User: The target is the SKP1 component POZ domain-containing protein from Papaver atlanticum.

Target sequence: MSAAPAKMITLNSSDEESFVIEESIALQSKTLEHMITDKEIDENTIIYLTKYIRGNTLAKVIAYLNKHGEAEIGNEDKKIWGAQFMKFDVRTNTKLLFDMSMAAYFLNIKGLMDLKDKK

Starting nanobody, numbered sequentially like the target: QVKLQQSGGGLVQPGGSLRLSCAASESVSGIIEEGWYRQAPGNQRELVATITSGGRANYADSVKGRFTISRDNAKNTVYLQMNNLEPGDTAVYYCNLLIRKTEFYKLRYWGQGTQVTVSS

Predicted structure:
Amino acid sequence: MSAAPAKMITLNSSDEESFVIEESIALQSKTLEHMITDKEIDENTIIYLTKYIRGNTLAKVIAYLNKHGEAEIGNEDKKIWGAQFMKFDVRTNTKLLFDMSMAAYFLNIKGLMDLKDKK
Amino acid sequence: QVKLQQSGGGLVQPGGSLRLSCAASESVSGIIEEGWYRQAPGNQRELVATITSGGRANYADSVKGRFTISRDNAKNTVYLQMNNLEPGDTAVYYCNLLIRKTEFYKLRYWGQGTQVTVSS
Repeated sequence: MSAAPAKMITLNSSDEESFVIEESIALQSKTLEHMITDKEIDENTIIYLTKYIRGNTLAKVIAYLNKHGEAEIGNEDKKIWGAQFMKFDVRTNTKLLFDMSMAAYFLNIKGLMDLKDKK
Repeated sequence: QVKLQQSGGGLVQPGGSLRLSCAASESVSGIIEEGWYRQAPGNQRELVATITSGGRANYADSVKGRFTISRDNAKNTVYLQMNNLEPGDTAVYYCNLLIRKTEFYKLRYWGQGTQVTVSS
């Protein structure tokens, strides 16, 4: 129990599932980064994602962000993981693939958008 | 950064009145709704009153006829006038501001809370 306090961001999916993530992880989203750097949000602000990004989709997006926020994983390992993530967990479900594409676009997560394009 | 600053709480006898204020730190566009919630120890935070950007007010049944929500747009402030207070109104009161930033996301801001205590 020795970690410094992390600033947290609260996201609600379009079907109102609540997720809490570290601010540092949220910076992978240009949309969230702009809100953070412009001081539009803080740990007491709730961000409601009003369309397209249901809880199951948001959970997958967060899994991606957490994996790519791990300090010990190199860029090439992240790309390999991301390719497998898109191939096995997302691409075998057409609706989820569409929803992931919309989430990547609206949250402006470049790494996730790049994974879609490589297929 | 929008911050909500609350004032006006305190200790009052049953039957008394208090007026809570919640001032936004800056003018805010895109307001959908502002409101007041309260939380007594050991309970979930519950809705007390809301007011839409168009001025429509809604109240919890337990406060209808005793509480009035209003907004002064020039001061970026929402008020809760609380009359005929009862011991059951004792709680921490939180103001709340919901705005639409784009068609795809909204932001909800909370005030810091103010204690209201109703006791003889």

Expert: All structures and outcomes here are model predictions, untested by experiment.

User: What does Lys106→Phe do in the binder's CDR3 loop?

Expert: Predicted binding is much weaker. Lys106 pairs its backbone with the target's Tyr48 and lies against Tyr48 and Thr50. The mutant has no reliable pose, but a rigid ring may fit here less well than flexible lysine.

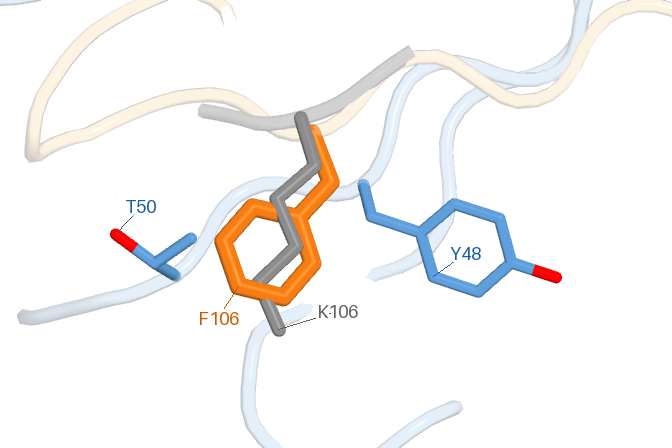
Lys106→Phe beside target Tyr48 and Thr50, with the old side chain gray, the new orange and target residues blue. Each close-up shows one of several predicted models, with close polar atoms joined by dashes; the discussion ignores those that don't recur across predictions.

User: And Phe104→Trp/Tyr105→Ser?

Expert: The pair is predicted to impair binding. Phe104 rests on the target's Tyr52 and Phe106, and Tyr105 on its Met35 and Leu49. Serine offers less nonpolar surface, but the new pose is uncertain and neither swap can be singled out.

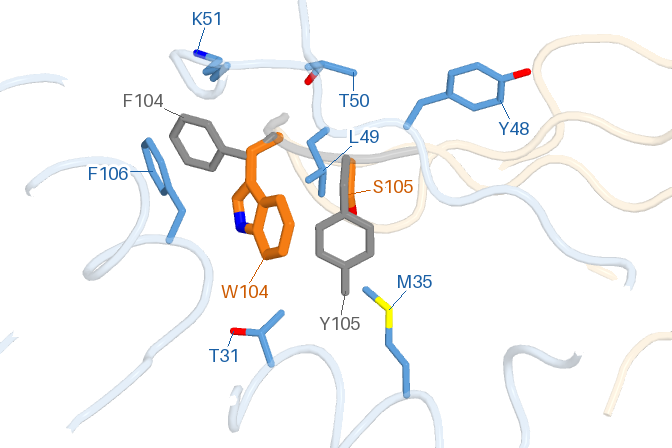
Phe104→Trp/Tyr105→Ser near target Met35, Leu49 and Phe106.

User: What about Glu103→Asn/Tyr105→Pro?

Expert: A large predicted loss, with no dependable pose. Asparagine cannot keep Glu103's salt bridge to the target's Lys51. Proline removes the tyrosine ring and may also distort the neighboring backbone, which pairs with the target.

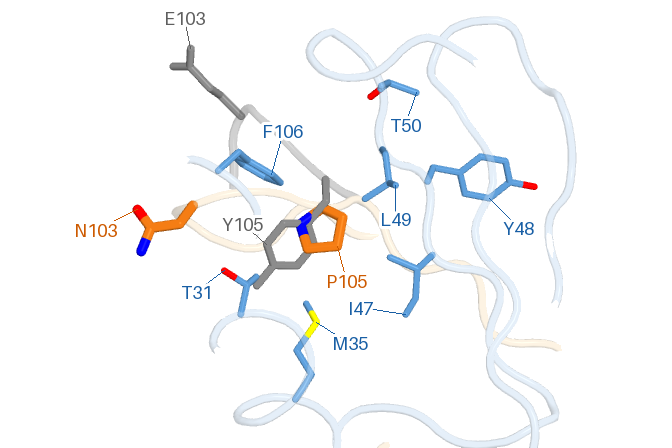
Glu103→Asn/Tyr105→Pro near target Met35, Leu49 and Thr50.

User: How does Tyr105→Trp/Leu107→Ile fare?

Expert: It is inferior to the start by the score. Leu107 nestles against the target's Ile41, Thr45 and Ile47. Both new residues are hydrophobic, so shape may be the problem, though the pose is too uncertain to tell.

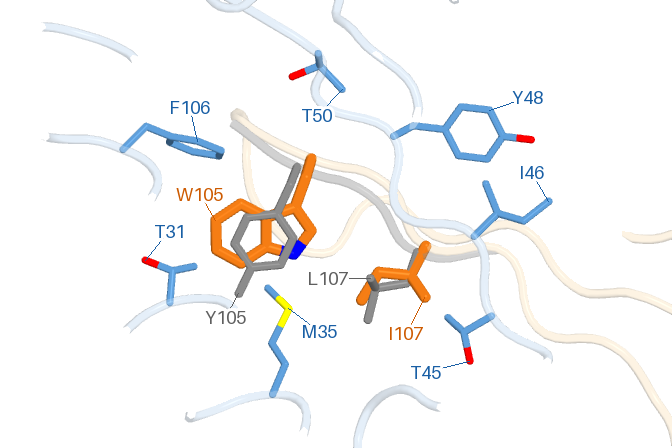
Tyr105→Trp/Leu107→Ile near target Met35, Thr45 and Phe106.

User: And Leu107→Glu?

Expert: This swap is predicted to diminish binding sharply. No convincing pose emerges, but putting a carboxylate among the target's isoleucines, close to its Glu40, is probably costly.

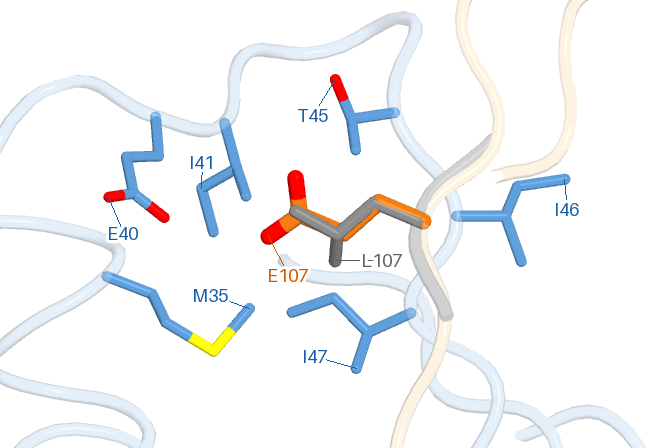
Leu107→Glu near target Glu40, Ile41 and Ile47.

User: What happens with Lys106→Tyr/Arg108→Ile?

Expert: Predicted binding is far weaker, and the pose is unresolved. Arg108 pairs its backbone with the target's Ile46 and hydrogen-bonds to Tyr48. Isoleucine lacks a polar tip, though another ring at binder position 106 could explain the loss by itself.

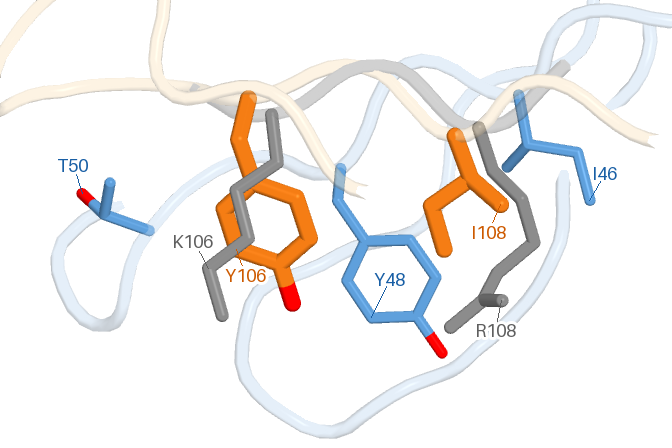
Lys106→Tyr/Arg108→Ile near target Ile46, Tyr48 and Thr50.

User: And Phe104→Leu/Tyr105→Ser?

Expert: It is greatly inferior by the score, again without a trustworthy pose. The earlier Ser105 mutant, carrying Trp104, loses less. That suggests the target's Tyr52 and Phe106 prefer a broad ring to leucine.

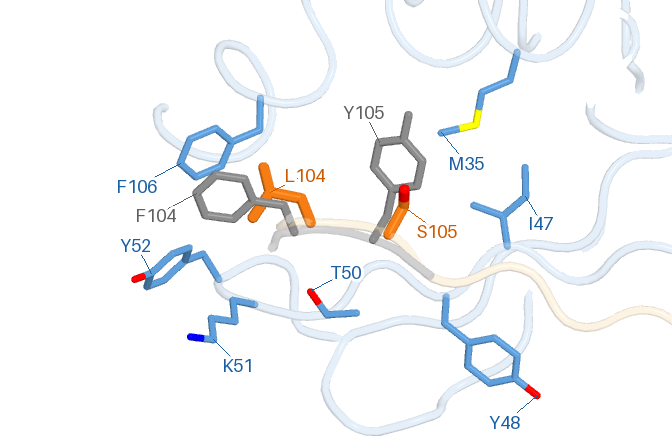
Phe104→Leu/Tyr105→Ser near target Met35, Tyr52 and Phe106.

User: What does Arg100→Lys/Phe104→Trp do?

Expert: It is predicted to boost binding and becomes the running best. Trp104 keeps the backbone hydrogen bonds to the target's Thr50 and the packing on Tyr52 and Phe106, while reaching Ile53 and Met102 too. The binder's Tyr105 gains contacts with target Glu40 and Ile47, and its Lys101 now leans on Glu40.

Arg100 only grazes the target and Lys100 makes no lasting contact, so the larger ring is the likelier cause, although the swaps are not separated.

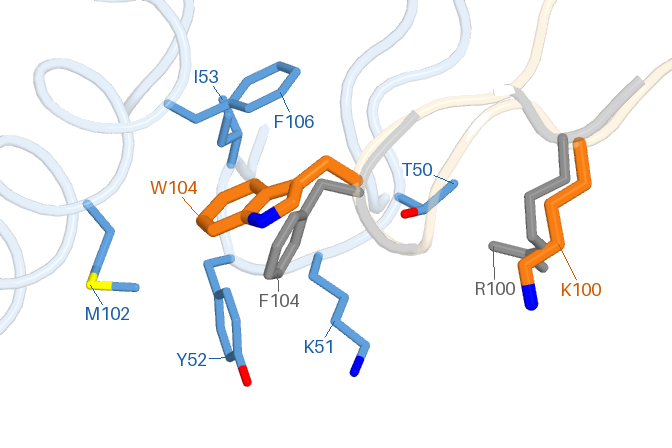
Arg100→Lys/Phe104→Trp near target Tyr52, Ile53, Met102 and Phe106.

User: And Arg108→Glu on top of that?

Expert: A predicted gain, carried into the running best. Like arginine, Glu108 pairs with the backbone of target Ile46, and both hydrogen-bonds to and lies against Tyr48. These unchanged contacts do not explain the gain, but a positive charge seems unnecessary here.

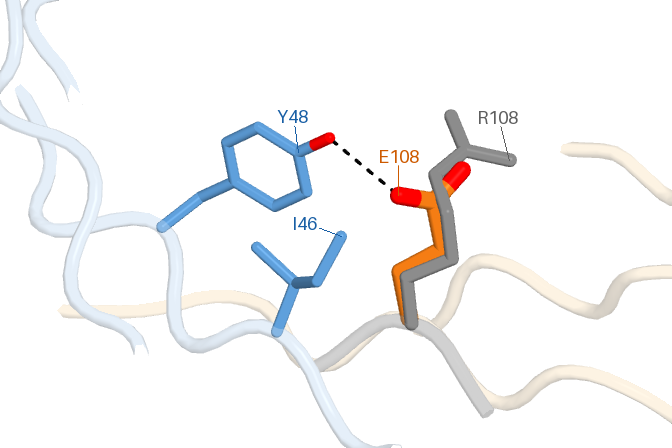
Arg108→Glu beside target Ile46 and Tyr48.

User: How about Tyr105→Glu/Tyr109→Asp?

Expert: Predicted binding is much weaker than for the running best. Tyr105 touches the target's Met35, Glu40, Ile47 and Phe106, whereas Glu105 keeps only Met35. Asp109 trades tyrosine's hydrogen bond to the target's Glu40 backbone for one to Thr45, and sits near the like-charged Asp42. The binder's Lys3 also loses its salt bridge to Asp42. Lost packing and repulsion probably outweigh the new contacts elsewhere.

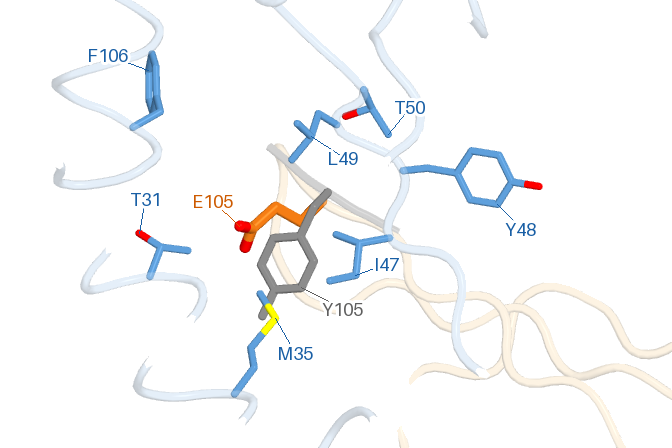
Tyr105→Glu, from this pair, near target Met35, Ile47 and Phe106.

User: What about Tyr105→Ser alone?

Expert: It is predicted to impair binding. Serine merely brushes the target's Met35, Tyr48 and Thr50, giving up tyrosine's packing and its hydrogen bond to Glu40. It is probably too small and polar for this patch.

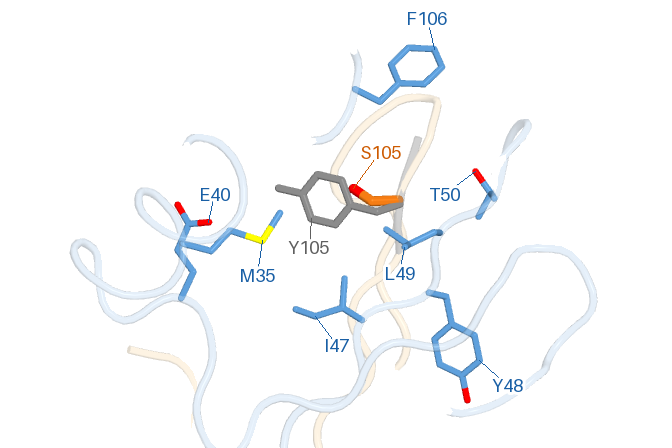
Tyr105→Ser near target Met35, Glu40, Ile47 and Phe106.

User: And Leu98→Trp/Trp104→Ser?

Expert: The result is a large predicted loss. Trp98 rests on the target's Tyr48, as leucine does. Ser104 retains the backbone bonds to target Thr50 and still touches Tyr52 and Phe106, but loses Met102, while the binder's Tyr105 slips off Ile47. The missing ring is a plausible cause, though Trp98 may contribute.

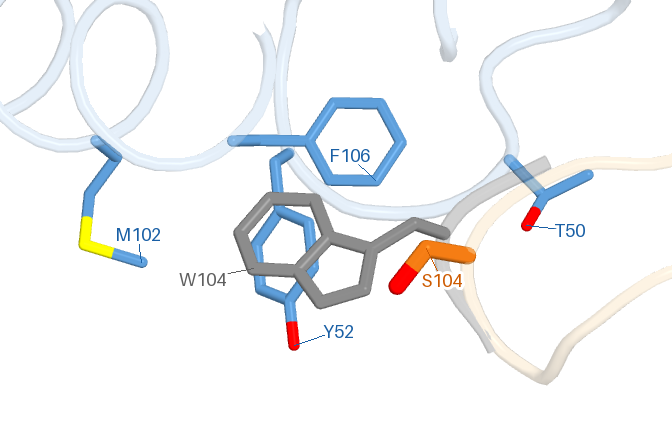
Trp104→Ser, from this pair, near target Tyr52, Met102 and Phe106.

User: What does Leu107→Trp do?

Expert: Predicted binding is far weaker, with no reliable pose. In the running best, leucine fits among the target's Glu40, Ile41, Thr45 and Ile47. Together with the glutamate result, this suggests a site that needs modest size as well as nonpolar character.

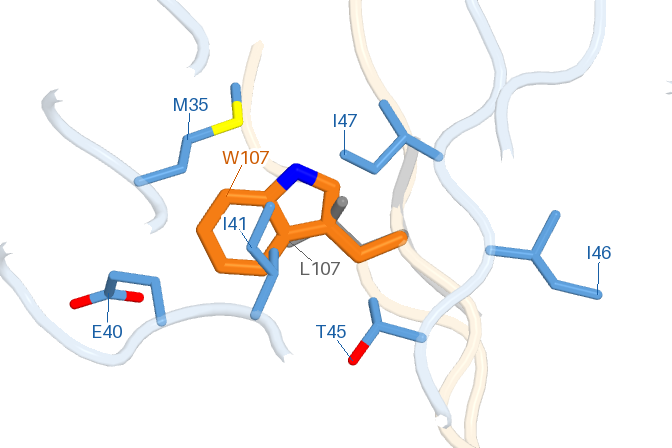
Leu107→Trp near target Ile41, Thr45 and Ile47.

User: And Glu103→Asp/Tyr105→Ile?

Expert: This mutant is superior by the score and becomes the running best. Asp103 loses a backbone hydrogen bond to the target's Thr50, and Ile105 only skims the patch around Met35, Ile47 and Leu49. However, the binder's Trp104 gains packing on target Thr31 and Leu49, and its Lys101 on Met35. A compact hydrophobic residue may let its neighbors settle closer, but neither swap is isolated.

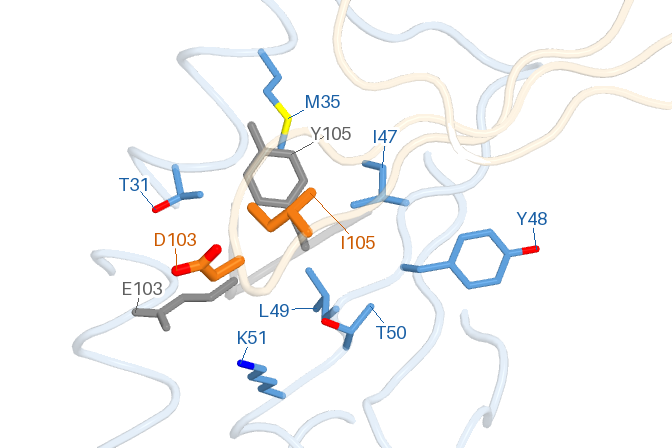
Glu103→Asp/Tyr105→Ile near target Met35, Leu49, Thr50 and Lys51.

User: How does Lys106→Leu/Tyr109→Gln compare?

Expert: It is predicted to diminish binding. Leu106 preserves lysine's contacts with the target's Tyr48 and Thr50. Gln109 hydrogen-bonds to target Asp42 and Thr45 instead of the Glu40 backbone, and the binder's Trp110 pairs with Asn44, while its Leu98 leaves Tyr48. The new bonds apparently do not compensate, and either swap could be responsible.

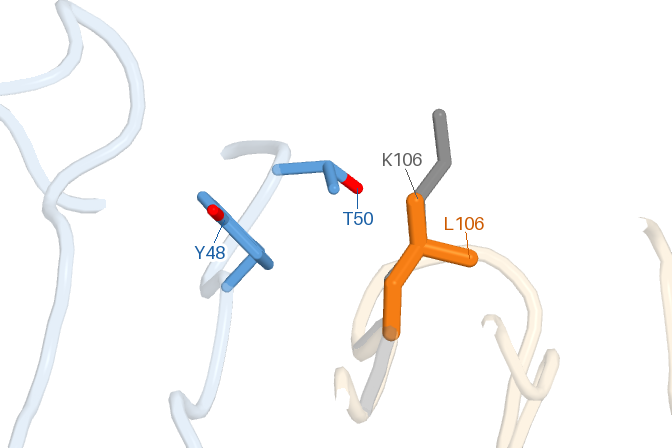
Lys106→Leu, from this pair, beside target Tyr48 and Thr50.

User: And Lys101→Tyr/Asp103→Arg?

Expert: A predicted loss. Tyr101 touches the target's Met35 and Glu40 but cannot form lysine's salt bridge with Glu40. Arg103, like aspartate, hardly contacts the target. The binder's Ile105 settles onto Met35, yet Trp104 loses target Thr31 and Leu49. The lost charge pair and ring packing may both matter.

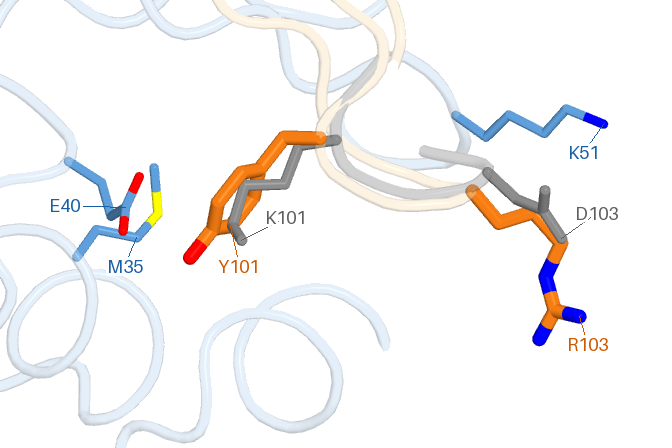
Lys101→Tyr/Asp103→Arg near target Met35, Glu40 and Lys51.

User: Which design is best overall?

Expert: The one carrying Arg100→Lys/Glu103→Asp/Phe104→Trp/Tyr105→Ile/Arg108→Glu. Its predicted binding is much stronger than the start's, and its interface is modelled with confidence.

Final sequence: QVKLQQSGGGLVQPGGSLRLSCAASESVSGIIEEGWYRQAPGNQRELVATITSGGRANYADSVKGRFTISRDNAKNTVYLQMNNLEPGDTAVYYCNLLIKKTDWIKLEYWGQGTQVTVSS

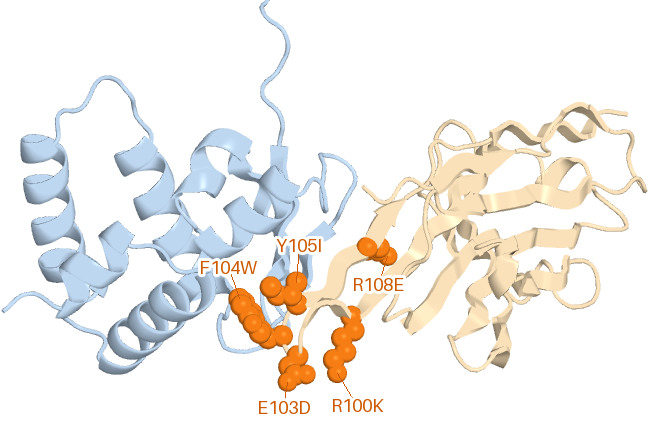
The final complex, with the target pale blue, the binder pale orange and side chains that differ from the start as orange spheres.

User: What does this target want from a binder?

Expert: The predictions favor a CDR3 that runs along the target's strand, with binder residues 104, 106 and 108 pairing their backbones with target Thr50, Tyr48 and Ile46. Position 104 suits a large aromatic, with tryptophan covering target Thr31, Leu49, Tyr52 and Phe106. Position 107 suits leucine, against target Met35, Ile41 and Ile47, and position 105 takes a hydrophobic residue such as isoleucine or tyrosine.

Around that core, the favored binder has Lys106 and Glu108 against target Tyr48, Tyr109 bonding to the Glu40 backbone, and Lys101 and Lys3 pairing with the target's acidic Glu40 and Asp42.

The predictions disfavor phenylalanine at binder position 106, glutamate or tryptophan at 107, and serine at 105. Evidence from combined swaps also argues, less firmly, against shrinking 104, placing proline or glutamate at 105, removing the charge at 101, or putting an acid at 109 beside the target's Asp42.